Mutating a minibinder against Parvularcula acetolactate synthase

Target sequence: MSIETLNIETDNVNGTLRRIWTVIEQRGWFVRCLLVEESGDGAKTWVQVSPYGERKIETLRRQIERLVNVRSVKLEQRSRVRPSMFKEIPHTEVVL

Starting binder sequence: RRRAILIEQLFDEDDPRVIIIVTFDIREDRRGNIVIDVEARDNRGRPVRLNAGRRVSPRGRIRIDVDVRKRRGRYIVDVRVRRRRR

A model of the two together, with the target as the first chain:
Amino acid sequence: MSIETLNIETDNVNGTLRRIWTVIEQRGWFVRCLLVEESGDGAKTWVQVSPYGERKIETLRRQIERLVNVRSVKLEQRSRVRPSMFKEIPHTEVVL
Amino acid sequence: RRRAILIEQLFDEDDPRVIIIVTFDIREDRRGNIVIDVEARDNRGRPVRLNAGRRVSPRGRIRIDVDVRKRRGRYIVDVRVRRRRR
Repeated sequence: MSIETLNIETDNVNGTLRRIWTVIEQRGWFVRCLLVEESGDGAKTWVQVSPYGERKIETLRRQIERLVNVRSVKLEQRSRVRPSMFKEIPHTEVVL
Repeated sequence: RRRAILIEQLFDEDDPRVIIIVTFDIREDRRGNIVIDVEARDNRGRPVRLNAGRRVSPRGRIRIDVDVRKRRGRYIVDVRVRRRRR
């Protein structure tokens, strides 16, 4: 079962996360882990997904990219990573 | 102010669709310290064990690391706040 990661930039508008999650599930993927960071008028979402069956991640990426309030969707290019007992979740850095 | 939401779906033989939701509210107090408020809930809105609901750090660059795990039949969220000098 493959694991794919998308980096999504959006407007900071209520309901955008729910719409993204809904598209992922409707297109035959499920969310493994998701981190949303909200700052000012924008939000960045890191999401790790796996498909039910055989599906192409580029199709999902394009479908999310067309949603209202979505600014960009980029596929994270990571191959040759050994599985870990703990998920690779991006940490949050804050500078004040 | 900054806000963050971590959602992790856990696949467990005893409970196959557990979703843990961790929310962060990050702000600055009057002295310039960083205040981090954390809440953790499952997909039914029930509180999840959390090592600390509030952390305070001196001004500067910080990193927030989160680990979600199951221990003795209970889900635990462990939040660590670390200062970065660079």

The site on this acetolactate synthase comprises a helix bearing Leu17, Trp21 and Glu25, a strand from Phe30 to Glu38, and a tail ending at Leu96. The binder's first strand pairs with that strand through backbone hydrogen bonds, and its sixth pairs with the tail. All structures and binding outcomes here are computed predictions, with none measured in an assay.

Does mutating the binder's isoleucine 7 to tyrosine, phenylalanine 11 to glutamate and glycine 53 to arginine leave predicted affinity intact?

Result: It actually increases, and this mutant becomes the running best. In a shifted pose, first-strand Tyr7 keeps isoleucine's contacts with target Trp21 and Leu34 and also reaches Leu17, plausibly because the ring covers more hydrophobic surface. In the binder's loops, Glu11 still lies against target Phe30, and Arg53 makes no lasting contact. No single mutation can be credited.

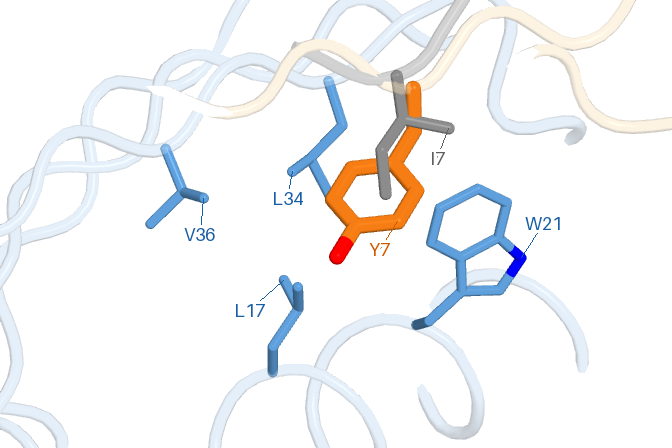
Isoleucine 7 to tyrosine beside target Leu17, Trp21 and Leu34, with the old side chain gray, the new one orange and target residues blue. In every panel, a dashed line is a polar contact in that particular model; the text counts only contacts that most of the models share.

Is the mutant with tyrosine 7 to phenylalanine, leucine 10 to glutamate and arginine 85 to alanine predicted to improve on the running best?

Result: No, it is a large step backward. Phe7 keeps tyrosine's contacts, and positions 10 and 85 have no steady ones before or after. However, binder Gln9 loses its hold on target Phe30 and Val31. A charge at neighbouring position 10 may unsettle the strand.

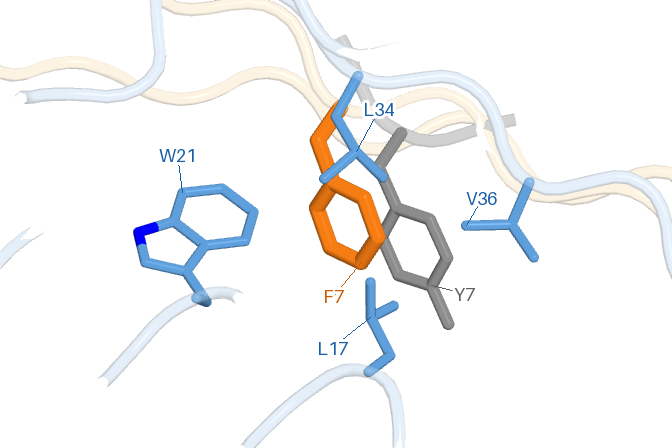
Tyrosine 7 to phenylalanine beside target Leu17, Trp21 and Leu34.

With isoleucine 5 to glutamine, glutamate 11 to lysine and arginine 85 to isoleucine, is modelled binding tightened or loosened?

Result: Seemingly neither. Gln5 stops packing against target Val36 but keeps their backbone hydrogen bond, which needs no particular side chain. Lys11 rests on target Phe30 as glutamate does, suggesting that the sign of the charge matters little. Position 85 stays off the target.

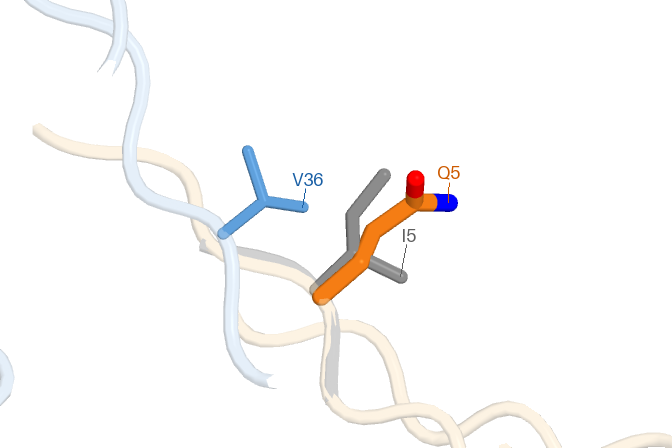
Isoleucine 5 to glutamine beside target Val36.

True or false: the mutant with glutamine 9 to glutamate, arginine 17 to aspartate and isoleucine 62 to valine is predicted to bind less tightly than the running best.

Result: True, by a wide margin, and it has no reliable pose. Binder Gln9 normally hydrogen-bonds to the backbone of target Val31, and glutamate lacks its side-chain donor. Asp17 could also repel target Glu25, which arginine grazes. Ile62 only brushes the tail in the running best.

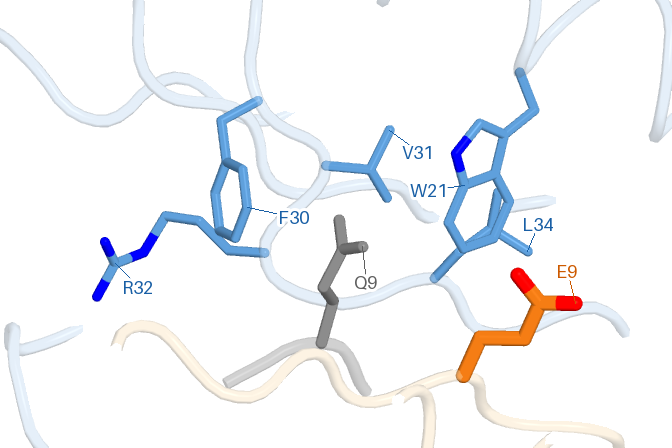
Glutamine 9 to glutamate, overlaid on the earlier pose, near target Phe30, Val31 and Arg32.

How do tyrosine 7 to methionine, arginine 17 to histidine and aspartate 67 to tryptophan affect predicted recognition of the target?

Result: It looks essentially the same. Flexible, hydrophobic Met7 reaches the same three target residues as tyrosine, so a ring seems unnecessary. His17 loses the faint contact with target Glu25, while Trp67 adds packing on target Ile89 and His91 without net benefit.

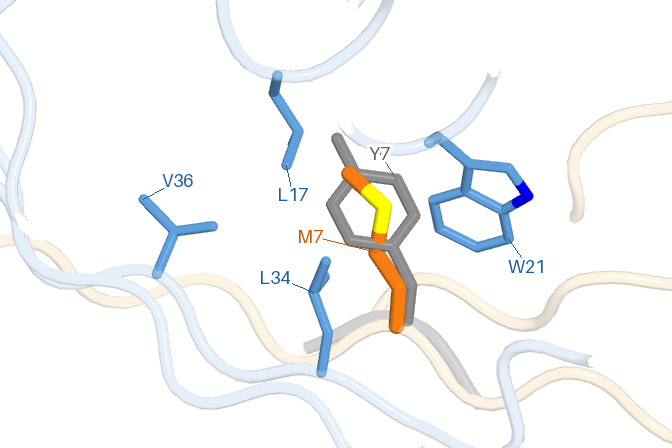
Tyrosine 7 to methionine beside target Leu17, Trp21 and Leu34.

Does predicted affinity survive tyrosine 7 to isoleucine, glutamate 8 to leucine and arginine 17 to phenylalanine?

Result: Yes, it is about unchanged. Ile7 gives up target Leu17, position 8 moves from target Cys33 to Thr92, and Phe17 settles against target Phe30. The new packing may offset the loss.

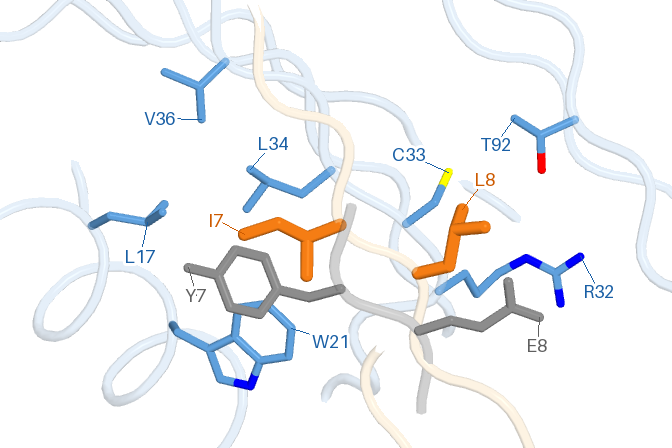
Tyrosine 7 to isoleucine and glutamate 8 to leucine near target Leu17, Trp21, Cys33 and Thr92.

Do the predictions favor leucine 10 to isoleucine, glycine 32 to phenylalanine and arginine 61 to alanine over the running best?

Result: No, the two are roughly equal. Positions 10 and 32 stay off the target. Ala61 gives up a loop salt bridge to target Glu93, which therefore seems dispensable, as exposed salt bridges often are.

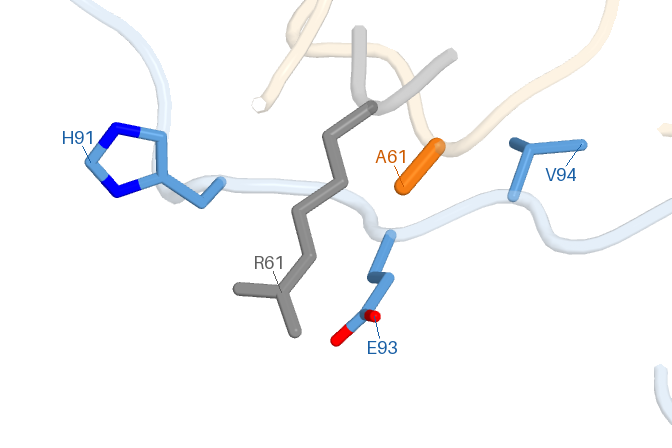
Arginine 61 to alanine near target Glu93 and Val94.

Is modelled binding tighter or looser with glutamine 9 to leucine, leucine 10 to glutamate and glutamate 28 to leucine?

Result: Much looser, by the look of it, with no dependable placement. Leu9 cannot make glutamine's side-chain hydrogen bond to target Val31, and Glu10 appears in a second poor mutant. Replacing Glu28, which lies against target Leu96, may also contribute.

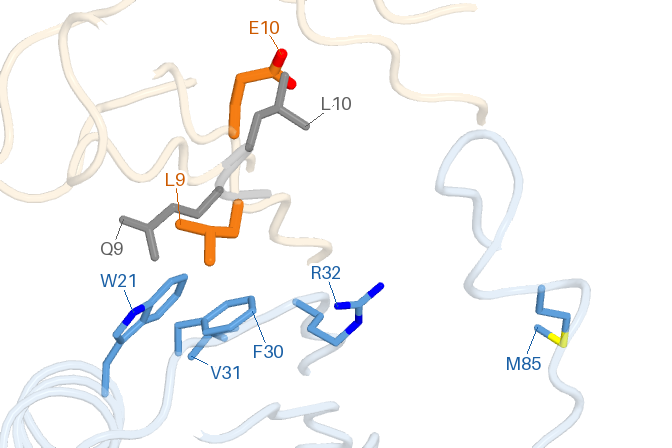
Glutamine 9 to leucine and leucine 10 to glutamate near target Phe30, Val31 and Arg32.

True or false: leucine 10 to phenylalanine, glycine 60 to aspartate and arginine 63 to tryptophan weaken predicted binding.

Result: True, greatly. Trp63 adds target Pro90 to arginine's contact with Glu88, while Phe10 and Asp60 only skim the tail. The pose moves, separating binder Tyr7 from target Leu17 and binder Arg2 from target Glu37. Losing a flexible loop glycine could be one cause.

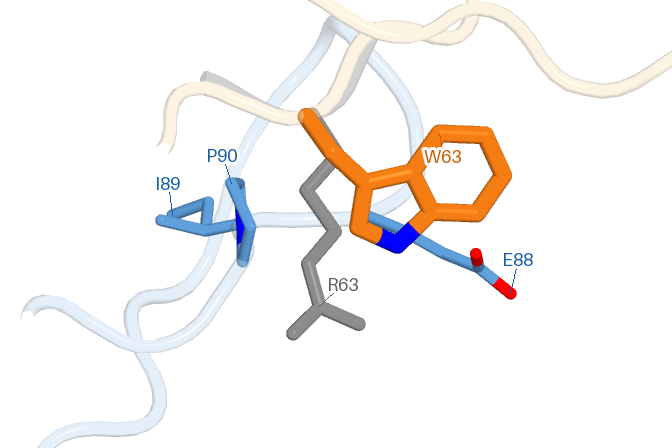
Arginine 63 to tryptophan near target Glu88 and Pro90, with the old binder overlaid on the new pose.

What do arginine 63 to tyrosine, isoleucine 64 to valine and aspartate 65 to threonine do to predicted recognition?

Result: Recognition improves, making this the running best. The sixth strand lines up differently along the target's tail. Position 63 leaves Glu88 for Glu93 and Val95, position 64 leaves Ile89 to pack on Leu96 and pair with the Val94 backbone, and Thr65 gains contact with His91. All three new residues suit a strand, so together they may stabilize this pairing.

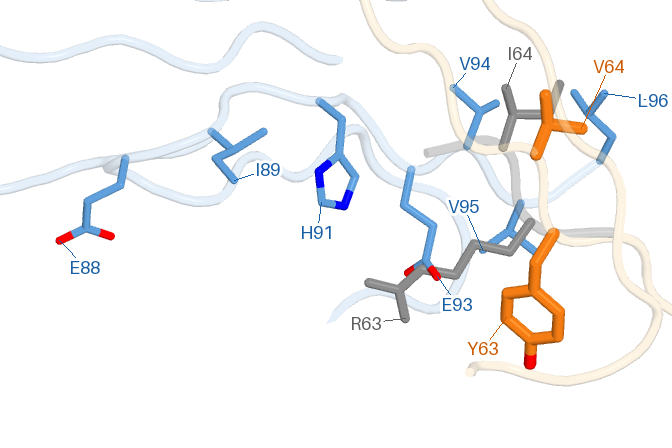
Arginine 63 to tyrosine and isoleucine 64 to valine along target Glu88, Ile89 and Glu93 to Leu96.

Is predicted affinity intact after tyrosine 7 to tryptophan, phenylalanine 24 to methionine and tyrosine 63 to valine?

Result: No, it drops sharply. Despite its size, Trp7 misses target Leu17. On the second strand, Met24 loses phenylalanine's packing on target Leu96, and Val63 hardly reaches the tail. Both halves of the interface lose packing, so the blame may be shared.

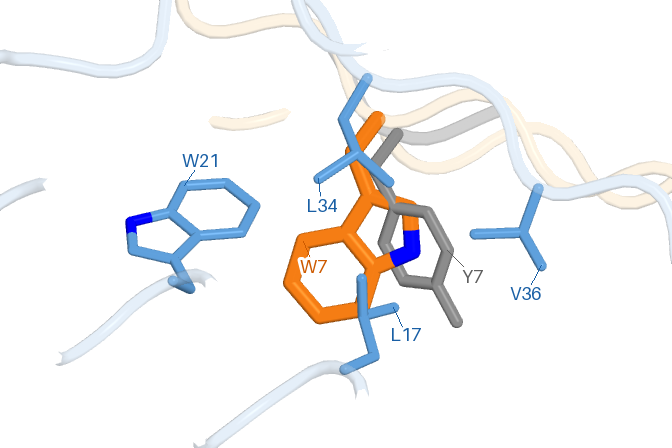
Tyrosine 7 to tryptophan beside target Leu17, Trp21 and Leu34.

Is the mutant with isoleucine 62 to methionine, arginine 85 to leucine and arginine 86 to histidine expected to beat the running best?

Result: No, it falls far behind. Met62 loses the backbone bond to target Leu96, perhaps because isoleucine better supports the strand. Leu85 forfeits the salt bridge that arginine makes with target Glu93 in the current pose, and His86 loses a faint contact with target Phe86.

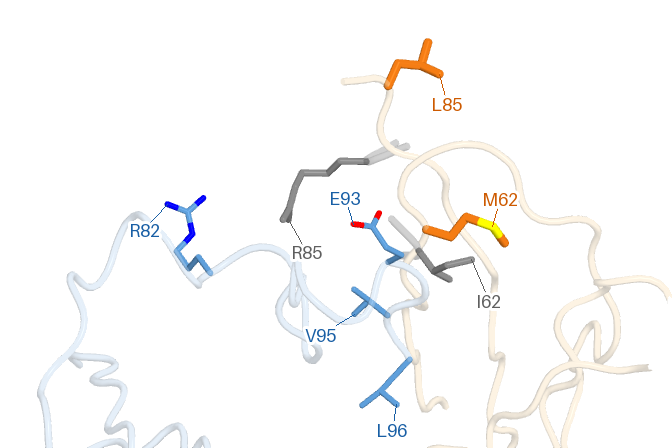
Isoleucine 62 to methionine and arginine 85 to leucine near target Glu93, Val95 and Leu96.

Do tyrosine 7 to isoleucine, threonine 65 to glutamate and aspartate 67 to glutamate tighten or loosen modelled binding?

Result: Apparently neither. Ile7 again releases target Leu17 while holding Trp21 and Leu34, so the extra reach seems optional. Both glutamates keep contact with target His91, and Glu67 adds Ile89, though Glu65 sits near the like-charged target Glu93.

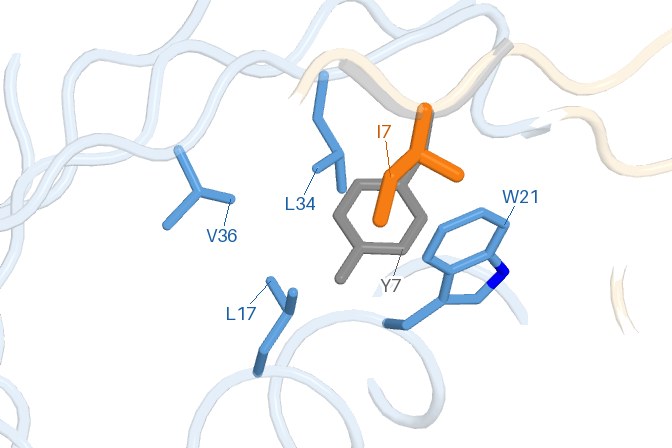
Tyrosine 7 to isoleucine beside target Leu17, Trp21 and Leu34.

True or false: tyrosine 7 to tryptophan, glutamine 9 to arginine and glutamate 11 to methionine give weaker predicted binding than the running best.

Result: True, far weaker. Trp7 trades packing on target Leu17 and Leu34 for Val31. Arg9 keeps the backbone pairing with target Arg32 but loses the bond to Val31, and Met11 leaves target Phe30. The bulkier side chains may displace the binder.

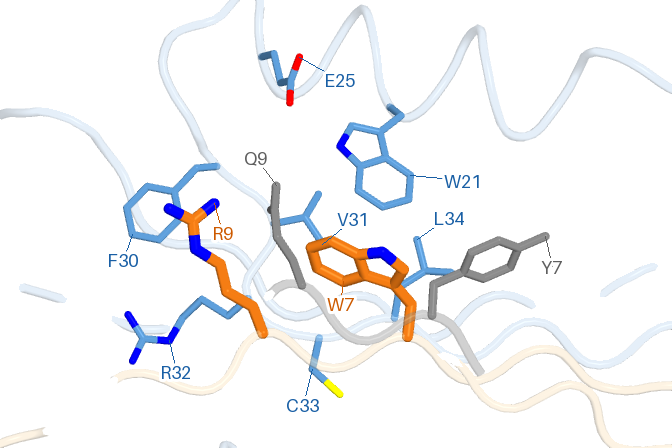
Tyrosine 7 to tryptophan and glutamine 9 to arginine near target Trp21, Val31, Arg32 and Leu34.

How is recognition predicted to respond to arginine 2 to leucine, glutamate 8 to asparagine and arginine 85 to tyrosine?

Result: It suffers badly, and the pose becomes uncertain. The mutations remove the side chains that form salt bridges to target Glu37 and Glu93, from positions 2 and 85, and a hydrogen bond to target Thr92, from position 8. Their combined loss is a plausible cause.

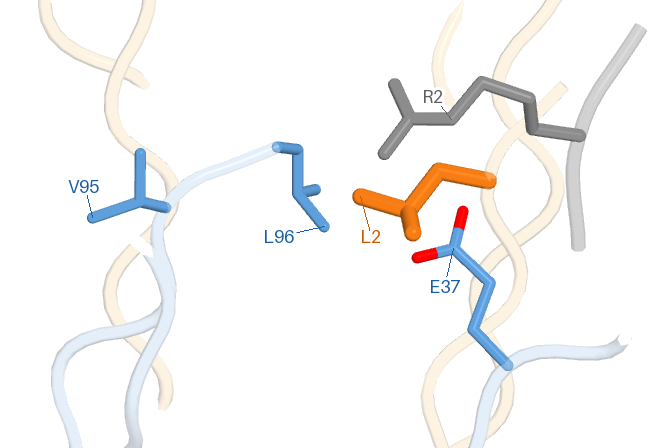
Arginine 2 to leucine, overlaid on the earlier pose, near target Glu37.

Do tyrosine 7 to isoleucine, phenylalanine 24 to isoleucine and isoleucine 62 to alanine preserve predicted affinity?

Result: No, it falls steeply. Ile7 again misses target Leu17, but it is tolerated in two earlier mutants, which points to the other mutations. Ile24 loses contact with target Leu96, and Ala62 touches that residue without the backbone bond, suggesting a weakened hold on the tail.

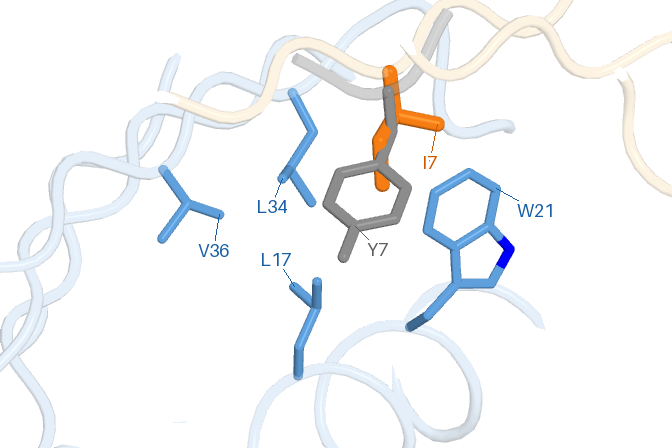
Tyrosine 7 to isoleucine beside target Leu17, Trp21 and Leu34.

The overall best carries Tyr7, Glu11, Arg53, Tyr63, Val64 and Thr65. It is predicted to bind better than the start, with a confidently modelled interface.

Final binder sequence: RRRAILYEQLEDEDDPRVIIIVTFDIREDRRGNIVIDVEARDNRGRPVRLNARRRVSPRGRIYVTVDVRKRRGRYIVDVRVRRRRR

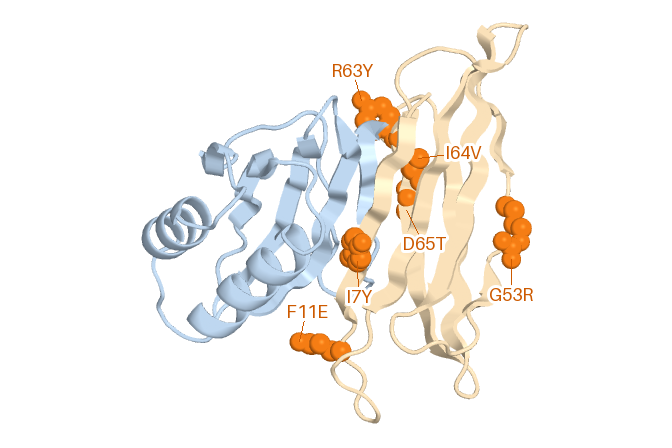
The final complex, with the target pale blue, the binder pale orange and side chains differing from the start as orange spheres.

The predictions favor two strand pairings: binder positions 5, 7 and 9 with target Val36, Leu34 and Arg32, and binder positions 62, 64 and 66 with target Leu96, Val94 and Thr92. Position 7 needs a largely hydrophobic side chain against target Trp21 and Leu34, with tyrosine, methionine and isoleucine all tolerated. Position 9 suits glutamine, whose amide can bond to the target backbone. Around the target's Val95 and Leu96, the favored binder residues are Phe24, Ile62, Tyr63 and Val64, while arginines at 2 and 85 complement target Glu37 and Glu93.

The predictions disfavor tryptophan at binder position 7, glutamate or phenylalanine at 10, and replacing Gln9, Phe24 or Ile62. Because every mutant carries three mutations, these are recurring patterns or associations rather than isolated effects.